Biochemist: How does an antibody grip a surface where aromatic and methionine side chains lie among charged groups and loop backbone? It has to cover the greasy parts without stranding polar groups away from water. Our target is a STAS/SEC14 domain-containing protein from Methylococcaceae.

The target sequence is: MSYQLIKSFDSESWIKLSGKLTVHDFQELQSLAKLSLERFGQFRLLVELDGFQGWSREPGWEDSFFIEEDGNQISRIAFIGDEHWKDDVYMFTGKPMRKTAIEFFSQEQFVQAKAWLSEKNAHSIFLE

The starting antibody Fv is: VH: QVQLVQSGAEVKKPGASVKVSCKASGYTFKNVLFHWVRQAPGQGLEWMGRIHYRFGYTKYAPRLQDRVTMTRDTSTSTVYMELSSLRSEDTAVYYCARTGILGFSPNEYWGQGTTVTVSS VL: DVVMTQSPLSLPVTLGQPASISCKSSQSLLDHSGYNYLNWFQQRPGQSPRRLIYEASNRDSGVPDRFSGSGSGTDFTLKISRVEAEDVGVYYCMQDLGNTWTFGQGTRLEIK

The predicted pose of the binder on its target:
């Protein structure tokens, strides 16, 4: 109940997070990313925080599978939401240490977020 | 069950450095924070800093940031705290603690403590 | 920087009687998710600290129900409904907002 798939086309998906994100729902989102990478060789994700209340207070976050184990093939993740979530999102995703480009945008920057998500990531075309 | 086992007691002279280890036994953890806390004799608890185990991010207490370094070795499930330019007031028991990220952890684990004595 | 202030610093109590410890924060610990980033720790003589309460009011696993936490924002209280001999030690409040920690000065609970 913590996410809703809004659009999915080619290697791009848009989701909305509402309420508290659960470990189970996060694992489902990881599975979505894995399937897109298998089919298209890349994946771009737009995440709208709409009525988002953070992460559920449950066991399993410290052991949660994160797509990093499958390499750094997610090209971009654009988060859109209230700026007070920015530091938590960067902590959760590990932005400074990932090949995936991760950026946080305010609700007023929806158009900029979509444009940024569509940009060719020079990092994603490198042979590593 | 998870256990945090710290390295043994150390005696140091002023001006030296000390490096304390904290080894997690049981499971390999990825999305956790390790905190270091010290306690001088007869005194309260002082937070020294923390390290994100998976990503290596550190944050240090402002009073110690010029002298403390925290690192981790994911191949051995070990975190380290190094304190340089030791002074007599650094005499304390040093604890490591593990907690979850995002300001929540239903499971919090503490090491047994490592006594560091700084004396001339 | 957040300052955590406990009172009293020394708390002599008769066995079987209630005890109450106050903790005040210089800044609100209530976040936008509705959680208070306030914890209570117990340190028995010669032992590592042990968390009793997290998020102001939730008892940690294995903590007896005679321990309860309350409060929100800047003012918090730890209560022990009936003090037992094993409760002797030092009690600390601690804030963990932003994944950094600040401890209060500690309250030494003693049996009189």
């Amino acid at each position: 109940m913590s996410y809703q798939l809004i659009k999915s086309f080619d290697s791009e998906s848009w989701i909305k997070l509402s309420g508290k994100l659960t470990v189970h729902d996060f694992q489902e989102l990881q599975s979505l990313a894995k399937l897109s990478l298998e089919r298209f060789g890349q994946f771009r994700l737009l995440v709208e925080l709409d009525g988002f209340q953070g992460w559920s207070r449950e066991p399993g976050w410290e052991d949660s599978f994160f797509i990093e184990e499958d390499g750094n093939q997610i090209s971009r993740i654009a988060f859109i939401g209230d700026e007070h979530w920015k530091d938590d999102v960067y902590m959760f995703t590990g932005k400074p240490m990932r090949k995936t480009a991760i950026e946080f945008f305010s609700q007023e920057q929806f158009v900029q977020a979509k444009a940024w998500l569509s940009e060719k990531n020079a990092h994603s075309i490198f042979l590593e | 069950q998870v256990q945090l086992v710290q390295s043994g007691a150390e005696v140091k002279k002023p001006g030296a450095s000390v490096k304390v280890s904290c080894k997690a036994s049981g499971y390999t953890f990825k999305n956790v924070l390790f905190h270091w806390v010290r306690q001088a004799p007869g005194q309260g608890l002082e937070w020294m800093g923390r390290i994100h185990y998976r990503f290596g991010y550190t944050k240090y207490a402002p009073r110690l940031q010029d002298r403390v370094t925290m690192t981790r070795d994911t191949s051995t499930s070990t975190v380290y705290m190094e304190l340089s330019s030791l002074r007599s007031e650094d005499t304390a028991v040093y604890y490591c603690a593990r907690t979850g990220i995002l300001g929540f952890s239903p499971n919090e684990y503490w090491g047994q403590g490592t006594t560091v004595t700084v004396s001339s | 920087d957040v300052v955590m202030t406990q009172s009293p610093l020394s708390l002599p109590v008769t066995l079987g009687q209630p005890a109450s410890i106050s903790c005040k924060s210089s800044q609100s610990l209530l976040d936008h998710s509705g959680y208070n980033y306030l914890n209570w720790f117990q340190q028995r003589p010669g032992q590592s600290p042990r968390r009793l309460i997290y998020e102001a009011s939730n008892r940690d696993s294995g903590v007896p129900d005679r321990f309860s936490g309350s409060g929100s924002g800047t003012d918090f209280t730890l209560k022990i409904s009936r003090v037992e001999a094993e409760d002797v030690g030092v009690y600390y409040c601690m804030q963990d907002l932003g994944n950094t920690w600040t401890f209060g000065q500690g309250t030494r609970l003693e049996i009189k």

Structural biologist: Every structure and binding outcome here is computed, with no experiment behind it. Numbering runs sequentially along each chain and follows no antibody scheme. Each round is compared with the best design so far, the reference.

Biochemist: Is the effect of light-chain Y37→E on affinity positive, negative, or null?

Structural biologist: Positive, and predicted to be large, so this becomes the reference. In CDR-L1, the tyrosine's hydrogen bond to target R57 gives way to a salt bridge, and light-chain D31 also pairs with that arginine. Charge pairing plausibly helps, although removing the bulky ring may matter too.

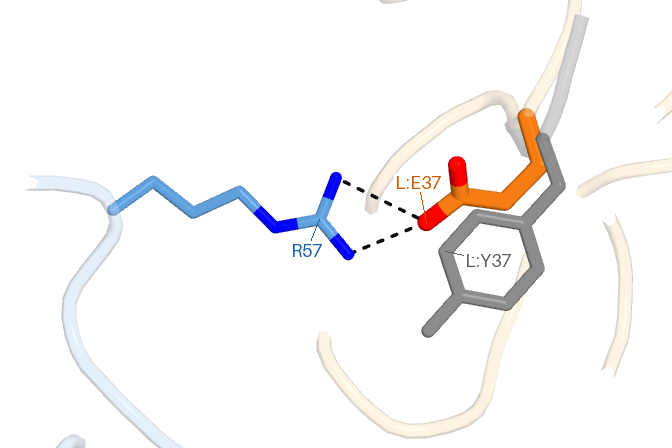
Light-chain Y37→E beside target R57, with the old side chain gray, the new one orange and the target blue. Dashes in these pictures mark polar contacts in a single prediction; the description keeps to bonds found in a majority of the models.

Biochemist: Does heavy-chain H52→S + R54→S + Y57→R damage binding?

Structural biologist: It doesn't; predicted binding is stable, and the reference stays. The CDR-H2 serines give up contacts with target M91, F65 and E69. The new arginine rests against target Y90 and keeps a hydrogen bond to the K95 backbone. Fresh contacts elsewhere, such as heavy-chain I101 against target M91, may compensate.

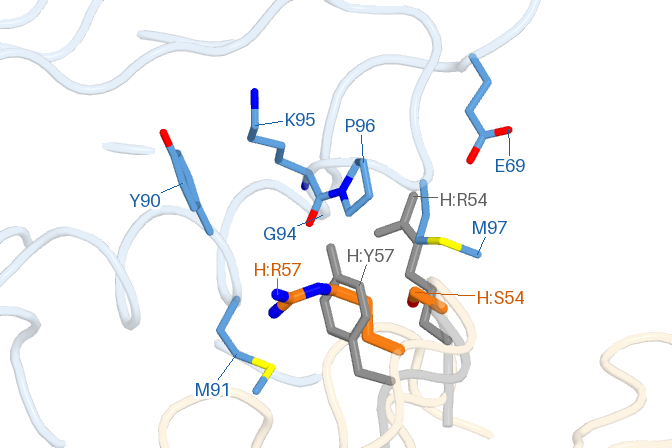
Heavy-chain Y57→R + R54→S with target E69, Y90, M91 and G94 through M97.

Biochemist: Would heavy-chain L102→D make the antibody bind any differently?

Structural biologist: Yes, more weakly, by prediction. This CDR-H3 leucine lies against target W55 and W61. Aspartate keeps the backbone hydrogen bond to target R57 but loses the tryptophan contacts and brings a negative charge near target D88. Lost packing and repulsion probably both contribute, and leucine stays.

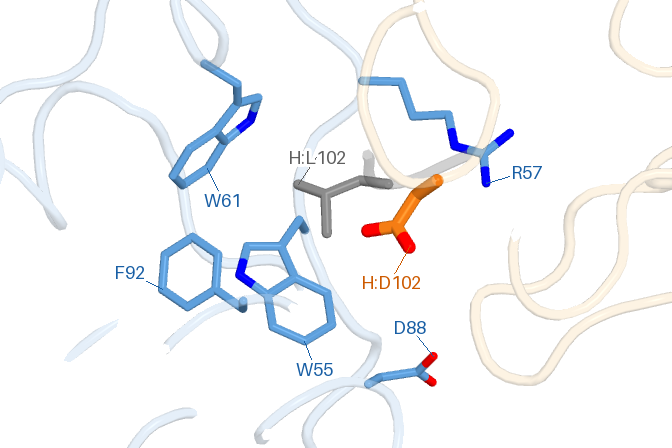
Heavy-chain L102→D among target W55, R57, W61, D88 and F92.

Biochemist: Is heavy-chain N31→D + Y57→W + G103→Y positive, negative, or null for affinity?

Structural biologist: Negative in the model, so none is kept. The aspartate loses asparagine's hydrogen bonds to the backbone of target E62 and S64, and the tryptophan loses tyrosine's to target G94 and K95. Heavy-chain Y103 gains packing against target W55, W61 and F92. The polar losses may outweigh that, but no single substitution can be blamed.

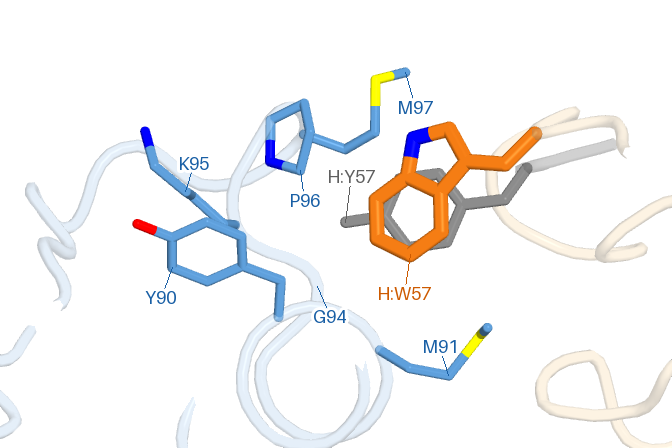
Heavy-chain Y57→W beside target Y90, M91 and G94 through M97.

Biochemist: Assess whether heavy-chain F104→L damages binding.

Structural biologist: It doesn't; predicted binding improves, giving a new reference. Phenylalanine lies along target R57 and E58, whereas leucine meets target W55 and W61. Heavy-chain L33 and I101 also gain contact with target M91. The smaller, branched side chain seems to fit the tryptophan patch better.

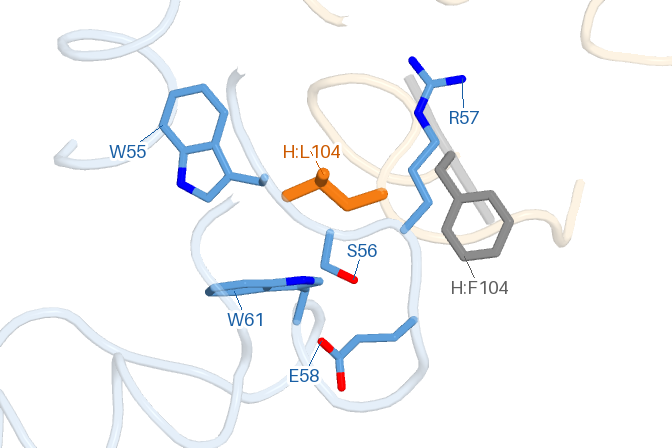
Heavy-chain F104→L with target W55 through E58 and W61.

Biochemist: Would heavy-chain R54→K + L102→D bind any differently from that reference?

Structural biologist: Yes, far more weakly in the prediction, so both are dropped. Lysine lacks the arginine's salt bridge to target E68. Aspartate again approaches target D88 and forfeits leucine's packing, which now covers target W55, D88, M91 and F92. Its earlier result makes aspartate the likelier culprit, but the larger penalty could reflect either the lysine or the changed reference.

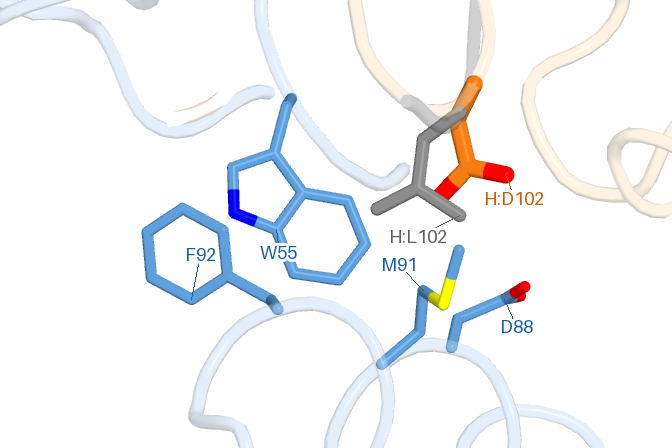
Heavy-chain L102→D among target W55, D88, M91 and F92.

Biochemist: For heavy-chain H52→Y + Y57→S, is the effect positive, negative, or null?

Structural biologist: Positive for computed affinity, and both enter the reference. Where histidine meets only target M91, tyrosine also reaches F92 and hydrogen-bonds to its backbone. The serine touches target M97 in place of M91 and P96. A ring with a hydroxyl plausibly suits that mix of greasy side chains and backbone, though this round cannot divide the credit.

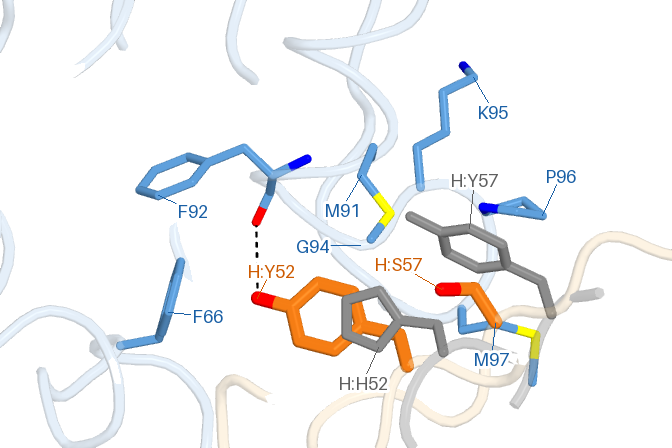
Heavy-chain H52→Y + Y57→S with target F66, M91, F92 and G94 through M97.

Biochemist: Does heavy-chain N107→D + light-chain E37→R harm binding?

Structural biologist: It doesn't; modelled binding holds, and the reference is unchanged. The aspartate sits near target E62, and the arginine replaces a salt bridge to target R57 with a like charge. Both look unfavorable, so the contacts don't explain the result. It cautions against crediting the first round's gain to that salt bridge alone.

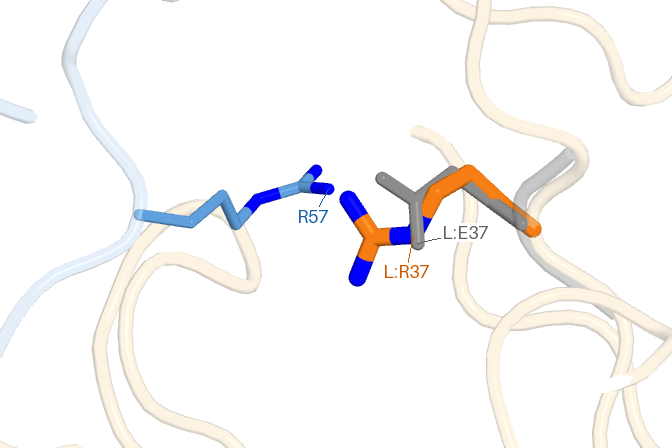
Light-chain E37→R beside target R57.

Biochemist: Would heavy-chain N107→H change how the antibody binds?

Structural biologist: No, essentially no change is predicted, so asparagine stays. Either side chain only grazes target E62, which suggests that this position contributes little.

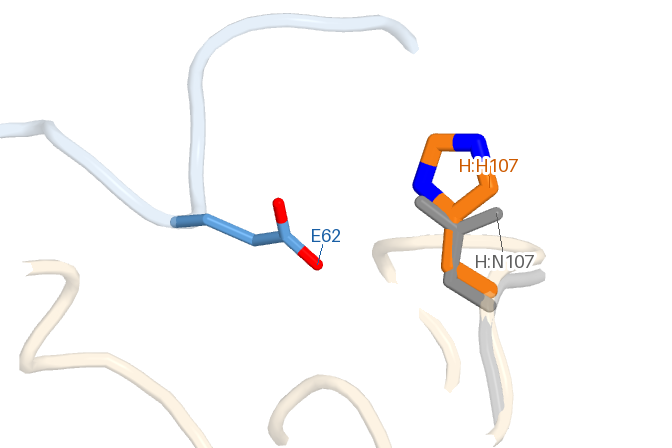
Heavy-chain N107→H near target E62.

Biochemist: Is the effect of heavy-chain N31→L positive, negative, or null?

Structural biologist: Null for predicted affinity, and it isn't carried forward. This CDR-H1 asparagine hydrogen-bonds to the backbone of target W61, E62 and S64. Leucine instead leans on target S64 and F66, apparently trading polar contacts for packing of similar worth.

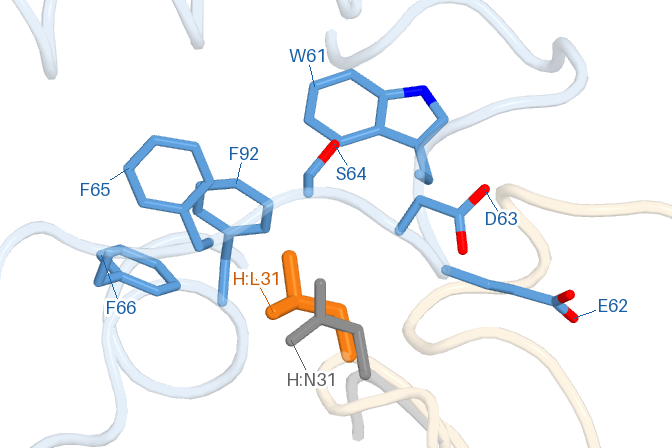
Heavy-chain N31→L with target W61 through F66 and F92.

Biochemist: Assess whether heavy-chain F29→Y + light-chain H32→Y + light-chain N99→S damages binding.

Structural biologist: It doesn't; binding is expected to improve, and all three join the reference. Heavy-chain position 29 still contacts target E62 and D63. Light-chain Y32 stays against target H84 and W85 without histidine's hydrogen bond, while light-chain S99 largely withdraws from target M91. The larger ring might cover the target's H84 and W85 better, but the contacts offer no clear explanation.

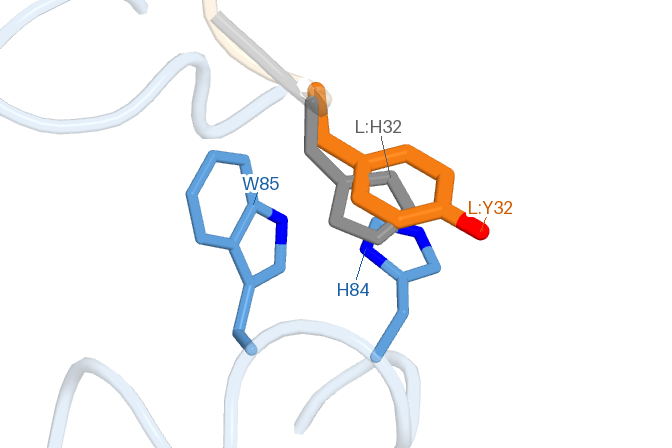
Light-chain H32→Y beside target H84 and W85.

Biochemist: Would heavy-chain R54→N + F55→I bind any differently?

Structural biologist: Yes, more weakly in the model, so the reference stands. Asparagine loses arginine's contact with target F66 and its hydrogen bond to the S64 backbone. Phenylalanine spans target F66, T93, G94 and R98, whereas isoleucine reaches G94 and M97. The shorter pair probably fails to bridge these two stretches of the target.

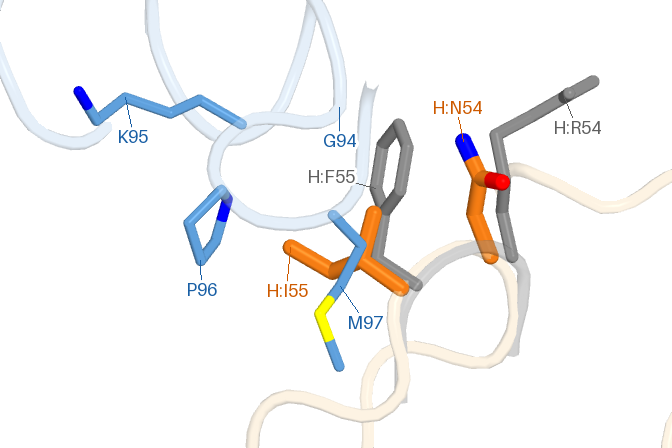
Heavy-chain R54→N + F55→I near target G94 through M97, with the old binder laid onto the new pose.

Biochemist: Is reverting with heavy-chain Y29→F positive, negative, or null?

Structural biologist: Null, as computed, and tyrosine stays. Both rings rest against target E62 and D63, so the hydroxyl looks dispensable. The gain in the round that introduced it therefore probably comes from one or both light-chain substitutions.

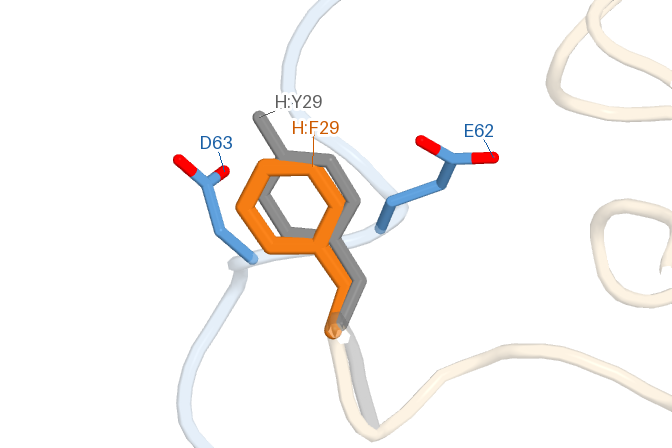
Heavy-chain Y29→F beside target E62 and D63.

Biochemist: Does light-chain Y35→F damage binding?

Structural biologist: It doesn't; predicted binding is steady, and the reference remains. Phenylalanine loses the hydrogen bond to target K20 but still lies against R57. That bond may be worth little because water can satisfy the lysine instead.

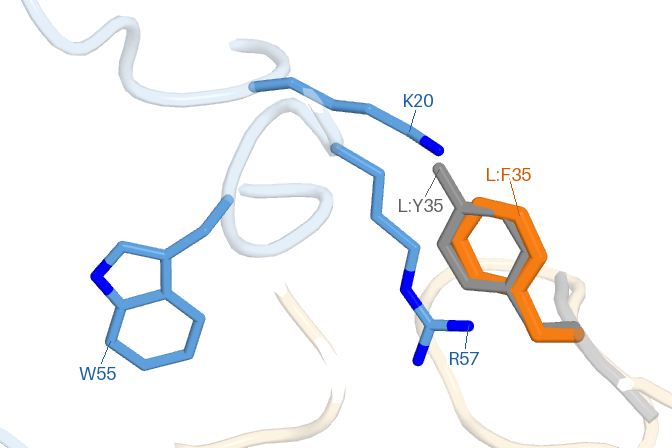
Light-chain Y35→F with target K20, W55 and R57.

Biochemist: Would heavy-chain S57→T make any difference to binding?

Structural biologist: Essentially none is predicted, so serine is retained. Threonine keeps the contact with target M97 and adds G94, while heavy-chain Y52 loses its hydrogen bond to the target's F92 backbone. The two changes may offset each other.

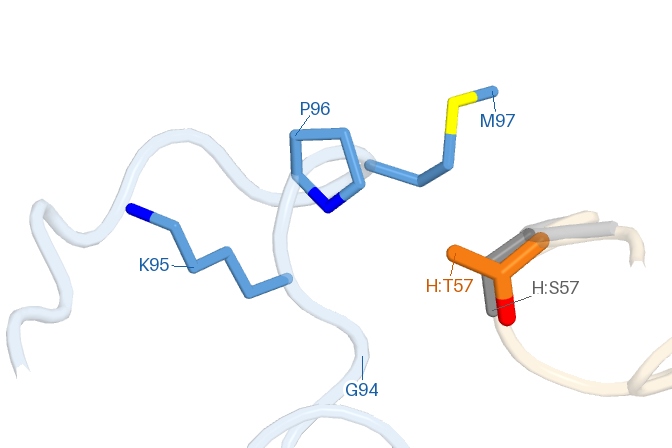
Heavy-chain S57→T beside target G94 through M97.

Biochemist: Is the effect of light-chain Y35→W positive, negative, or null?

Structural biologist: Null for modelled affinity, leaving the reference as it is. Like phenylalanine, tryptophan keeps a ring against target R57 without bonding to K20. The position seems to accept aromatics of different sizes.

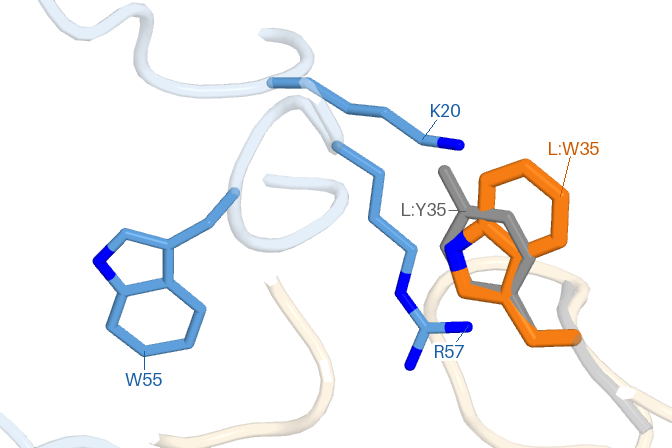
Light-chain Y35→W with target K20, W55 and R57.

Biochemist: Which design ranks best overall?

Structural biologist: The one carrying heavy-chain F29→Y + H52→Y + Y57→S + F104→L and light-chain H32→Y + Y37→E + N99→S. It is predicted to bind far better than the start, with a confidently modelled interface.

Its sequence is: VH: QVQLVQSGAEVKKPGASVKVSCKASGYTYKNVLFHWVRQAPGQGLEWMGRIYYRFGSTKYAPRLQDRVTMTRDTSTSTVYMELSSLRSEDTAVYYCARTGILGLSPNEYWGQGTTVTVSS VL: DVVMTQSPLSLPVTLGQPASISCKSSQSLLDYSGYNELNWFQQRPGQSPRRLIYEASNRDSGVPDRFSGSGSGTDFTLKISRVEAEDVGVYYCMQDLGSTWTFGQGTRLEIK

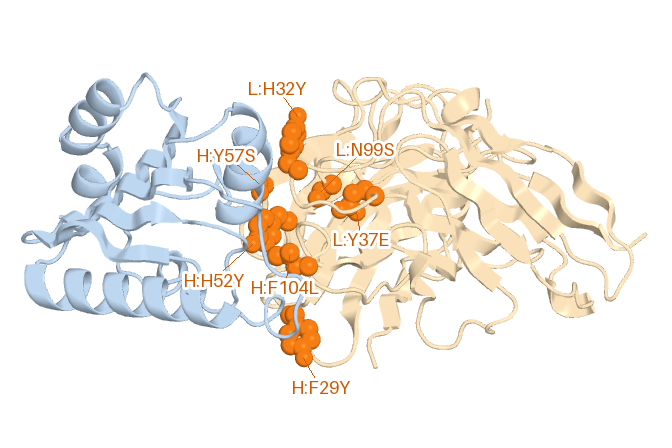
The whole final complex, with the target pale blue, the binder pale orange and side chains that differ from the start as orange spheres.

Biochemist: So what does this target want from a binder?

Structural biologist: The predictions favor aliphatic side chains at heavy-chain 101, 102 and 104, covering target W55, W61, M91 and F92. Beside them, they favor heavy-chain Y52 together with a small residue at 57, and the long reach of heavy-chain R54 and F55 toward target F66.

On the light chain, the favored design sets Y32 against target H84 and W85. It surrounds target R57 with light-chain D31, E37 and E55, plus an aromatic ring at light-chain 35. Glutamate is much preferred to tyrosine at light-chain 37, though the tolerated arginine leaves the need for an acid uncertain.

Heavy-chain 29, 31 and 107 allow some variation. The predictions argue against shortening heavy-chain 54 and 55 together, against combining heavy-chain D31, W57 and Y103, and most clearly against aspartate at heavy-chain 102, where it gives up hydrophobic packing and faces target D88.